# Side-chain swaps in a minibinder against ribonuclease P protein component 2

The target was ribonuclease P protein component 2 from an uncultured archaeon.

Target sequence: MKSTLAPNWRYVLARARLSPQLEENRFKSELMRALTWQIGVEGIQATQASLISYDAKTGAFVLRCLRGSERRLTASLALIARLGDLPAHLESERISGTVAGLKRKTSKSPA

Starting binder sequence: NEPLNAEGKTKRQVQEEEERFPREINAMASEVKRLGRKARKSGSPADMRAFMSLLRAFKARFLP

Structure prediction before any mutation:
Amino acid sequence: MKSTLAPNWRYVLARARLSPQLEENRFKSELMRALTWQIGVEGIQATQASLISYDAKTGAFVLRCLRGSERRLTASLALIARLGDLPAHLESERISGTVAGLKRKTSKSPA
Amino acid sequence: NEPLNAEGKTKRQVQEEEERFPREINAMASEVKRLGRKARKSGSPADMRAFMSLLRAFKARFLP
């Protein structure tokens, strides 16, 4: 028995707009480099930010972080203007305690 | 009363967090980046001050 020490994860669904599209390995390395530039090695350790998935066709990606860090992570993402030398626009769209919760699109959009 | 999740939050509270944080952060960050581009183009000290002031406010609000 034991899971009382299990991390409480949070997941951030975000979108990257850049041209040309990056393949997954390059996107991951450039994203993590940009985040580290924004919040430092200490910030990466404190948030436990890591890339869970990335869809190159749509630019959608999912980051995981510790509960309580999602605000810092989403704010850091929003300030990123480049991935490597490519101009990029990154925005967080949704935060959830589960990956499945990111897929609920009925919370509010069109209005 | 509404059911609470494992963190003690209602479904409504969870939805508000999911929608509010990204919207607020994205809106202010977009403005910060717009001012930064403007200051870079103009080279104006006034534009640089406006950019830095908003960036400072953004960091104070979302990256304390």
């Amino acid at each position: 028995m034991k899971s009382t020490l299990a991390p409480n994860w949070r997941y951030v669904l975000a979108r990257a707009r850049l041209s040309p599209q990056l393949e997954e390995n390059r996107f991951k390395s450039e994203l993590m480099r940009a985040l580290t530039w924004q919040i430092g090695v200490e910030g990466i350790q404190a948030t436990q930010a890591s890339l869970i998935s990335y869809d190159a066709k749509t630019g959608a990606f999912v980051l995981r972080c510790l509960r309580g860090s999602e605000r810092r992570l989403t704010a850091s993402l929003a300030l990123i203007a480049r991935l490597g030398d490519l101009p990029a626009h990154l925005e967080s769209e949704r935060i959830s305690g589960t990956v499945a919760g990111l897929k609920r699109k009925t919370s509010k959009s069109p209005a | 009363n509404e059911p609470l999740n494992a963190e003690g939050k209602t479904k409504r509270q969870v939805q508000e967090e999911e929608e509010r944080f990204p919207r607020e952060i994205n809106a202010m960050a977009s403005e910060v980046k717009r001012l930064g581009r403007k200051a870079r183009k103009s080279g104006s000290p006034a534009d640089m001050r406006a950019f830095m002031s908003l960036l400072r406010a953004f960091k104070a609000r979302f990256l304390p």

All structures and binding outcomes described here were computed, not measured.

## 1. F62W

The F62W variant was predicted to bind better than the starting design. Phe62, in the binder's second helix, had only grazed the target's Arg71, Arg72 and Ala75, whereas tryptophan packed against Arg71 and Ala75. The larger ring probably closed a gap, offering a broad face to the long arginine side chain. This design became the reference for subsequent swaps.

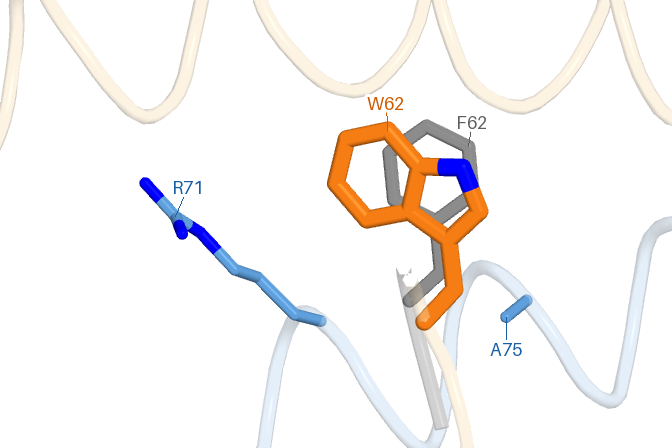
F62W beside target Arg71 and Ala75, with the old side chain in gray, the new one in orange and target residues in blue. In every panel, a dashed line is a polar contact in that particular model; a bond that most other predictions lack is treated as absent in the text.

## 2. N26F

The modeled complex suggested that N26F loosened binding relative to the reference. Asn26, in the binder's first helix, had packed against target Glu91 and hydrogen-bonded to the backbone of Ser92. Phenylalanine reached Thr74, Ala78, Leu90, Glu91 and Ser92 but could not make that bond, and binder residues 18, 21 and 22 lost contacts. Wider packing apparently did not repay these losses, and Asn26 stayed.

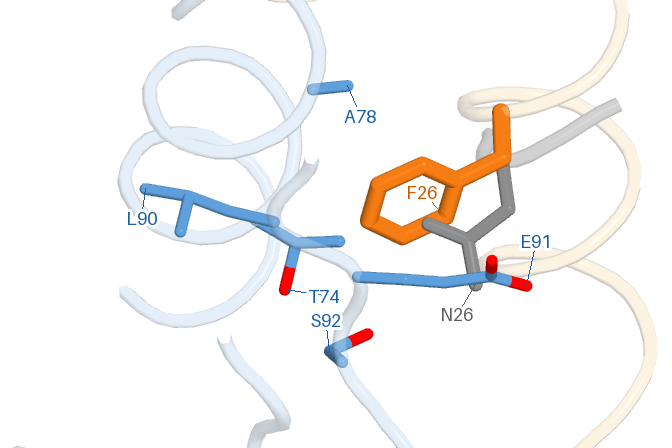
N26F with target Thr74, Ala78, Leu90, Glu91 and Ser92.

## 3. R12E

Bearing R12E, the binder was predicted to hold the target with about unchanged strength. Arg12, in the first helix, had no steady target contact, and glutamate only brushed the target's loop residue Ser107. The charge reversal seemed too peripheral to matter and was not kept.

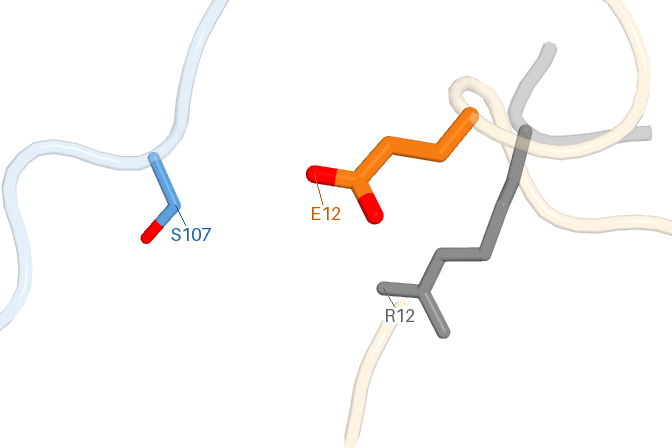
R12E near target Ser107, with the old binder laid onto the new pose.

## 4. Q15L

Q15L brought no real change from the reference in predicted binding. Gln15, in the first helix, had no lasting partner, and leucine merely skimmed target Arg104, probably burying too little surface to help. Glutamine was retained.

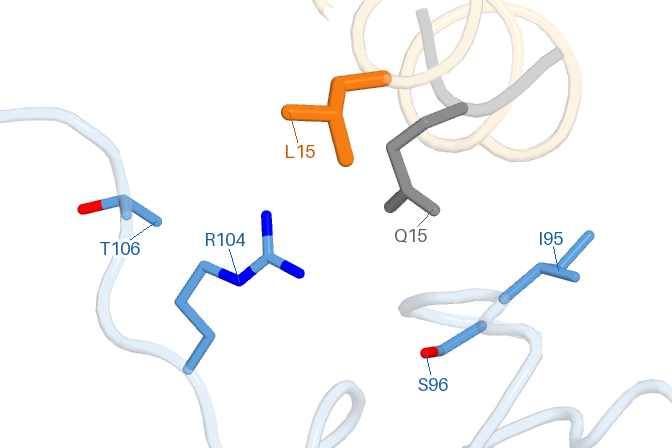
Q15L with target Ile95, Ser96, Arg104 and Thr106.

## 5. N5H/F58P

The N5H/F58P variant's predicted affinity decreased sharply. The binder's loop residue Asn5 had scarcely touched target Arg67, while Phe58, in the second helix, had packed against Ala75 and Leu79. The variant could not be placed reliably on the target. Proline removes the aromatic ring and tends to disrupt helices, making it the likelier culprit, although neither swap was tested alone. Both were dropped.

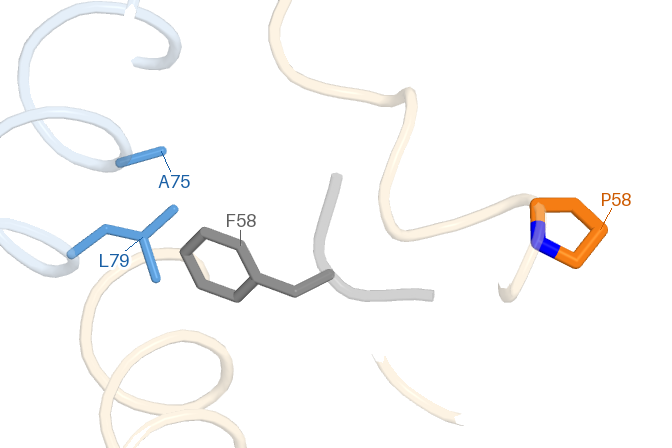
F58P with target Ala75 and Leu79, the variant laid onto the earlier design's pose.

## 6. E19L/A29L

The binder with E19L/A29L was a far weaker predicted hit than the reference. In the first helix, Glu19 had lacked a steady contact, and Ala29 had rested against target Ala78. No dependable bound arrangement emerged. Leucine may have been too large for the space at position 29, but an effect of losing Glu19 could not be excluded. Neither swap was kept.

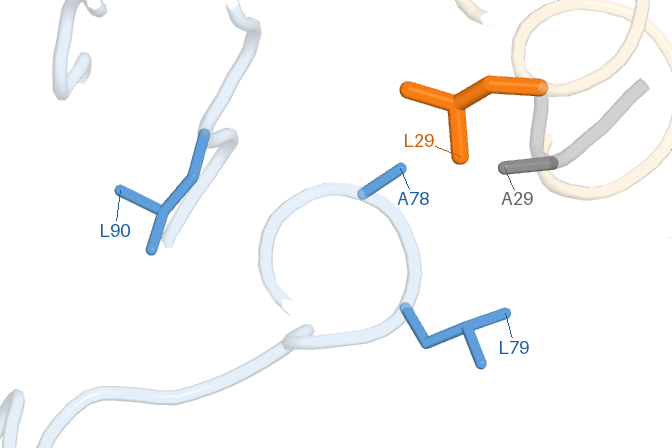
A29L with target Ala78, Leu79 and Leu90.

## 7. P22E/W62H

The P22E/W62H variant was predicted to bind far worse. The binder's Pro22, in the first helix, had packed against target Ser92 and Ile95, and Trp62 against Arg71 and Ala75. The variant's position on the target was left uncertain. A charge beside Ile95 and a smaller, more polar ring at position 62 could each have undermined packing, and their effects were not separable. The reference stood.

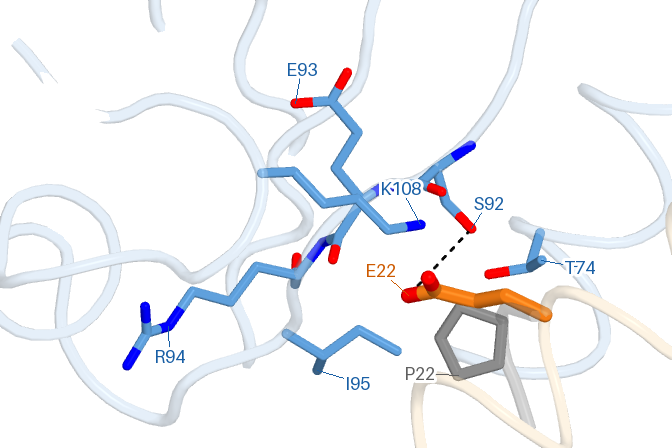
P22E with target Thr74, Ser92, Glu93, Arg94, Ile95 and Lys108.

## 8. A6Q/I25L

Modeling indicated that A6Q/I25L loosened binding. The binder's loop position 6 grazed target Arg67 both before and after, and Leu25, in the first helix, met Thr74 and Ala75 as isoleucine had. Binder Glu19 even gained a salt bridge to target Arg94, so the contacts did not explain the decline. The pair was discarded.

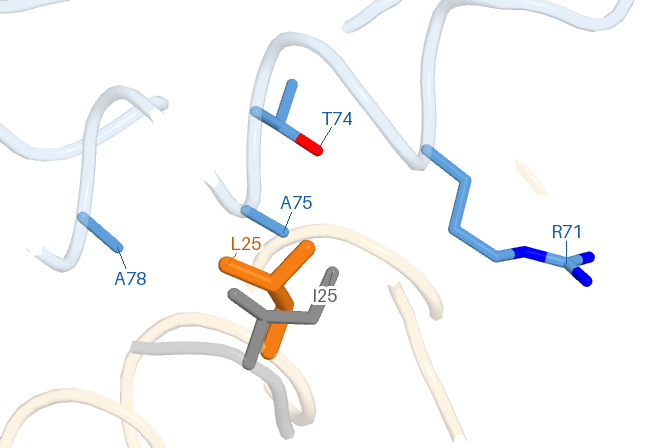
I25L with target Arg71, Thr74, Ala75 and Ala78.

## 9. E17Q

With E17Q, the binder's predicted strength was essentially unchanged. Neither side chain at this first-helix position engaged the target steadily, so the charge probably contributed little. Glu17 remained.

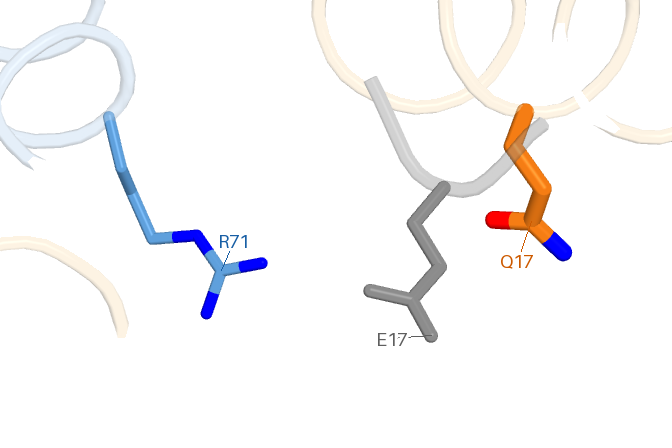
E17Q near target Arg71.

## 10. P22L

P22L was a large predicted improvement on the reference. The binder's Pro22 had touched target Ser92 and Ile95. Leucine kept these partners and added Glu93 and Arg94 on the same strand, along with Thr74 on the target's helix. It plausibly filled the space between strand and helix, and removing proline may also have steadied the binder's first helix. This design, carrying P22L/F62W, became the reference.

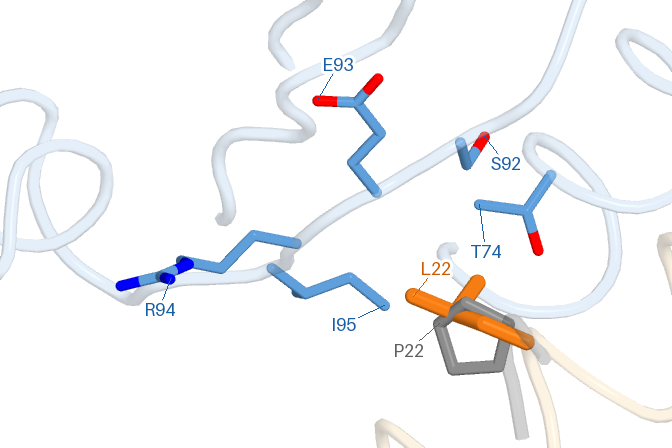
P22L with target Thr74, Ser92, Glu93, Arg94 and Ile95.

## 11. A29V

The A29V variant's computed affinity decreased. The binder's Ala29 had packed against target Ala78, and valine touched Leu79 as well. Despite the added contact, its branched side chain probably crowded a close approach between helices, and valine also favors helices less than alanine does. This agreed with the suspicion about leucine in design 6, and alanine stayed.

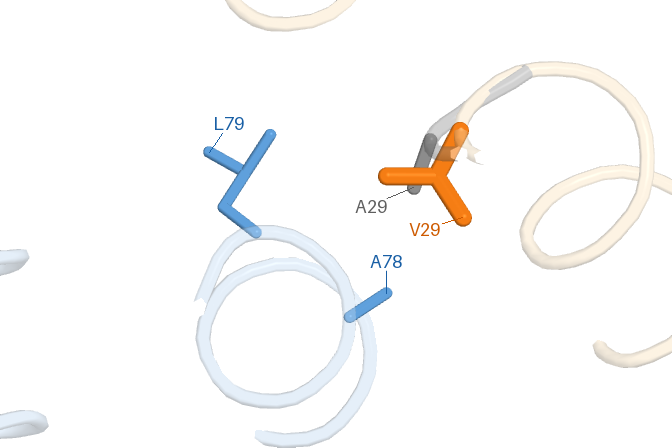
A29V with target Ala78 and Leu79.

## 12. K11A

The binder with K11A was predicted to be a hit comparable to the reference. Position 11, in the first helix, had no steady contact in either form. Elsewhere, binder Lys33 gained a hydrogen bond to target His89, while binder Glu18 came close to the like-charged target Glu70. The swap was not adopted.

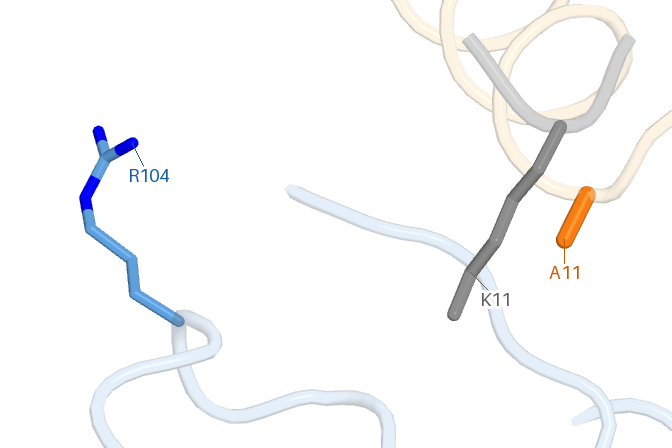
K11A near target Arg104.

## 13. R12E

On the reference that now carried Leu22, R12E was again predicted to bind about the same. Binder Arg12 had no stable partner, and glutamate made only glancing contact with target Lys105, apparently too little to profit from the opposite charges. Arginine was retained.

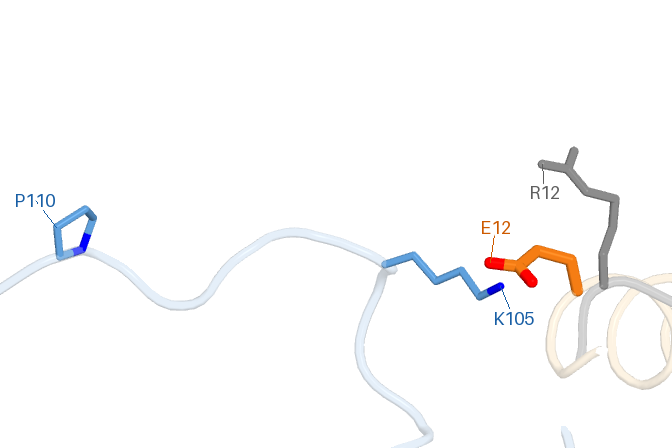
R12E with target Lys105 and Pro110.

## 14. R12N

The modeled complex suggested that R12N left binding much as it was. The short, neutral asparagine found no consistent target partner, just like the arginine it replaced, and was not carried forward.

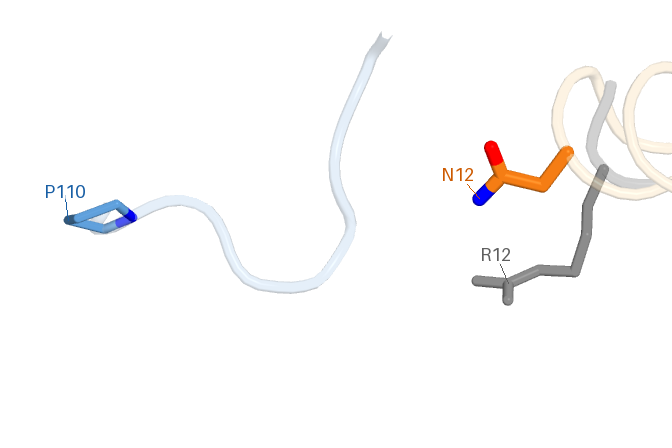
R12N near target Pro110.

## 15. R12M

Bearing R12M, the binder was expected to bind about as strongly as the reference. Methionine, like arginine, made no lasting contact, suggesting that no hydrophobic patch lay within useful reach. The reference was unchanged.

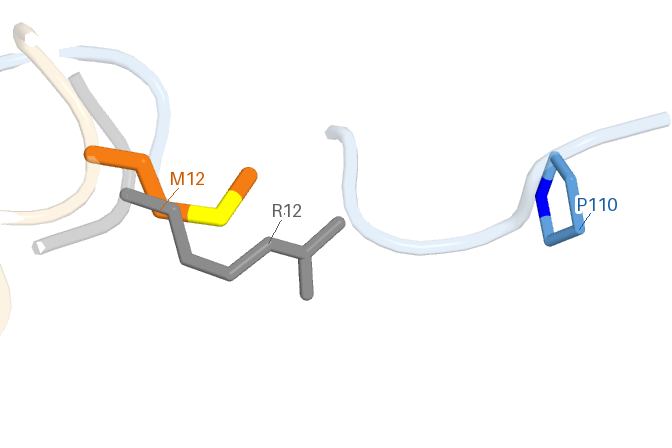
R12M near target Pro110.

## 16. F21D/F58Y

F21D/F58Y improved on the reference in predicted binding. In the binder's first helix, Phe21 had packed against target Arg71 and Ile95; aspartate exchanged this packing for a salt bridge to Arg71. Tyr58 preserved phenylalanine's packing against target Ala75 and Leu79 and added a hydrogen bond to the Ala75 backbone, as its hydroxyl allowed. Either new polar interaction could have helped, but neither swap was isolated. Both were carried into the new reference.

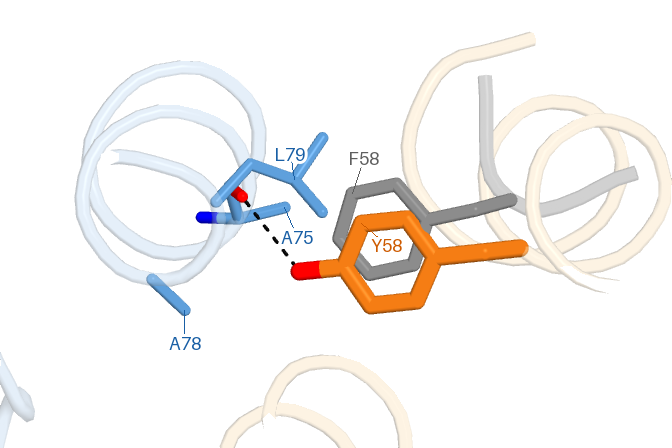
F58Y with target Ala75, Ala78 and Leu79.

## 17. R12A

The R12A variant's predicted affinity was maintained. In this reference, binder Arg12 lightly touched the target's loop residues Ser107 and Lys108, and alanine gave up these contacts at no evident cost. The swap was not kept.

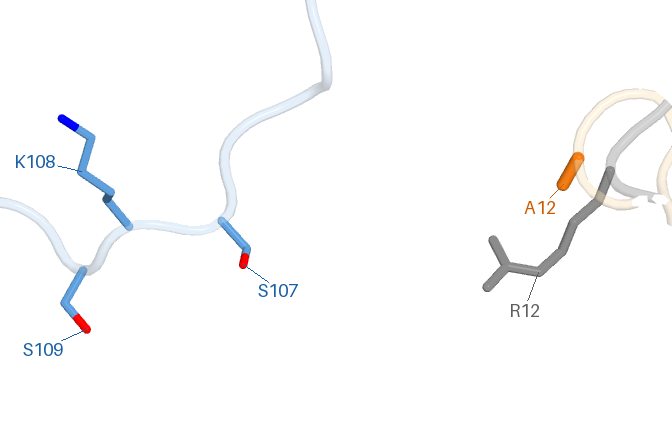
R12A with target Ser107, Lys108 and Ser109.

## 18. E19Q

The binder with E19Q was a comparable hit to the reference in the predictions. Binder Glu19 formed a salt bridge with target Arg94 in the reference, whereas glutamine hydrogen-bonded to the backbone of Glu93. One polar contact may have compensated for the other, or both may have mattered little. Glu19 stayed.

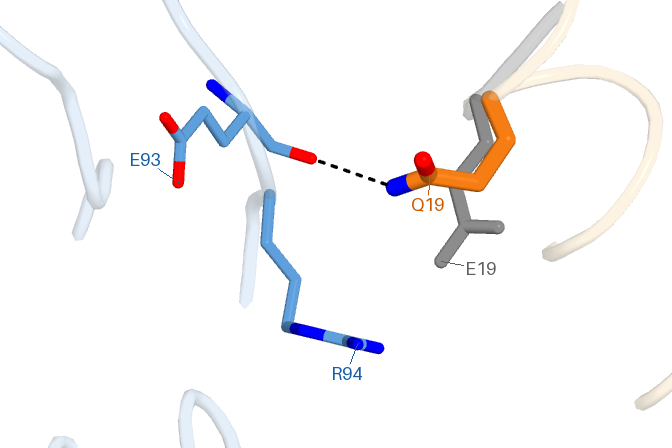
E19Q with target Glu93 and Arg94.

## The best design and what the target favored

Design 16, carrying F21D/P22L/F58Y/F62W, was the best overall. It was predicted to bind far better than the starting design, and its interface was modeled with confidence.

Final binder sequence: NEPLNAEGKTKRQVQEEEERDLREINAMASEVKRLGRKARKSGSPADMRAFMSLLRAYKARWLP

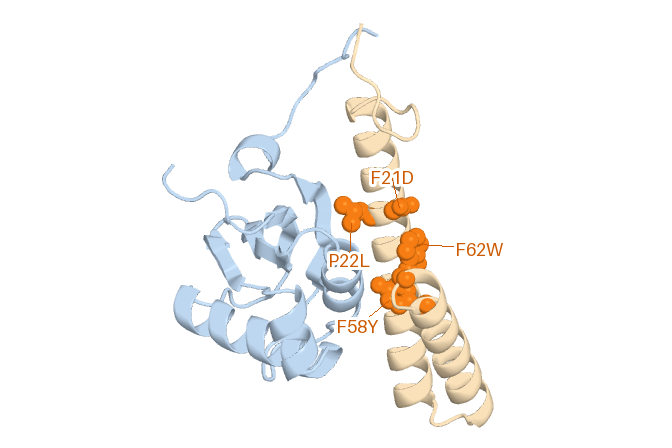
The whole final complex, with the target in pale blue, the binder in pale orange and side chains that differ from the start as orange spheres.

The predictions favored a binder that covered both the target's helix from Arg71 to Leu79 and the strand from Glu91 to Ile95. Leucine at binder position 22, spanning the two, gave the largest gain. Along the target helix, the preferred residues were tryptophan at 62 against Arg71 and an aromatic ring at 58 over Ala75 and Leu79. Binder Ile25, Val32, Leu55 and Leu63 supplied further nonpolar packing, and position 29, facing Ala78, did best as a small alanine.

Polar contacts complemented this packing. Binder Asn26 bonded to the backbone of target Ser92, and Lys33 to the backbones of Ala78 and Ile80. Asp21, paired with target Arg71, and Tyr58, bonded to Ala75, were favored as a combination. Binder position 19 accepted either glutamate or glutamine, and the swaps at 11, 12, 15 and 17 made little difference.

The predictions argued against added bulk at binder position 29 and against replacing Asn26 with a large nonpolar ring, even though both brought more contacts. Proline at 58, glutamate at 22, histidine at 62 and leucine at 25 also warranted caution, although each was seen only alongside another swap.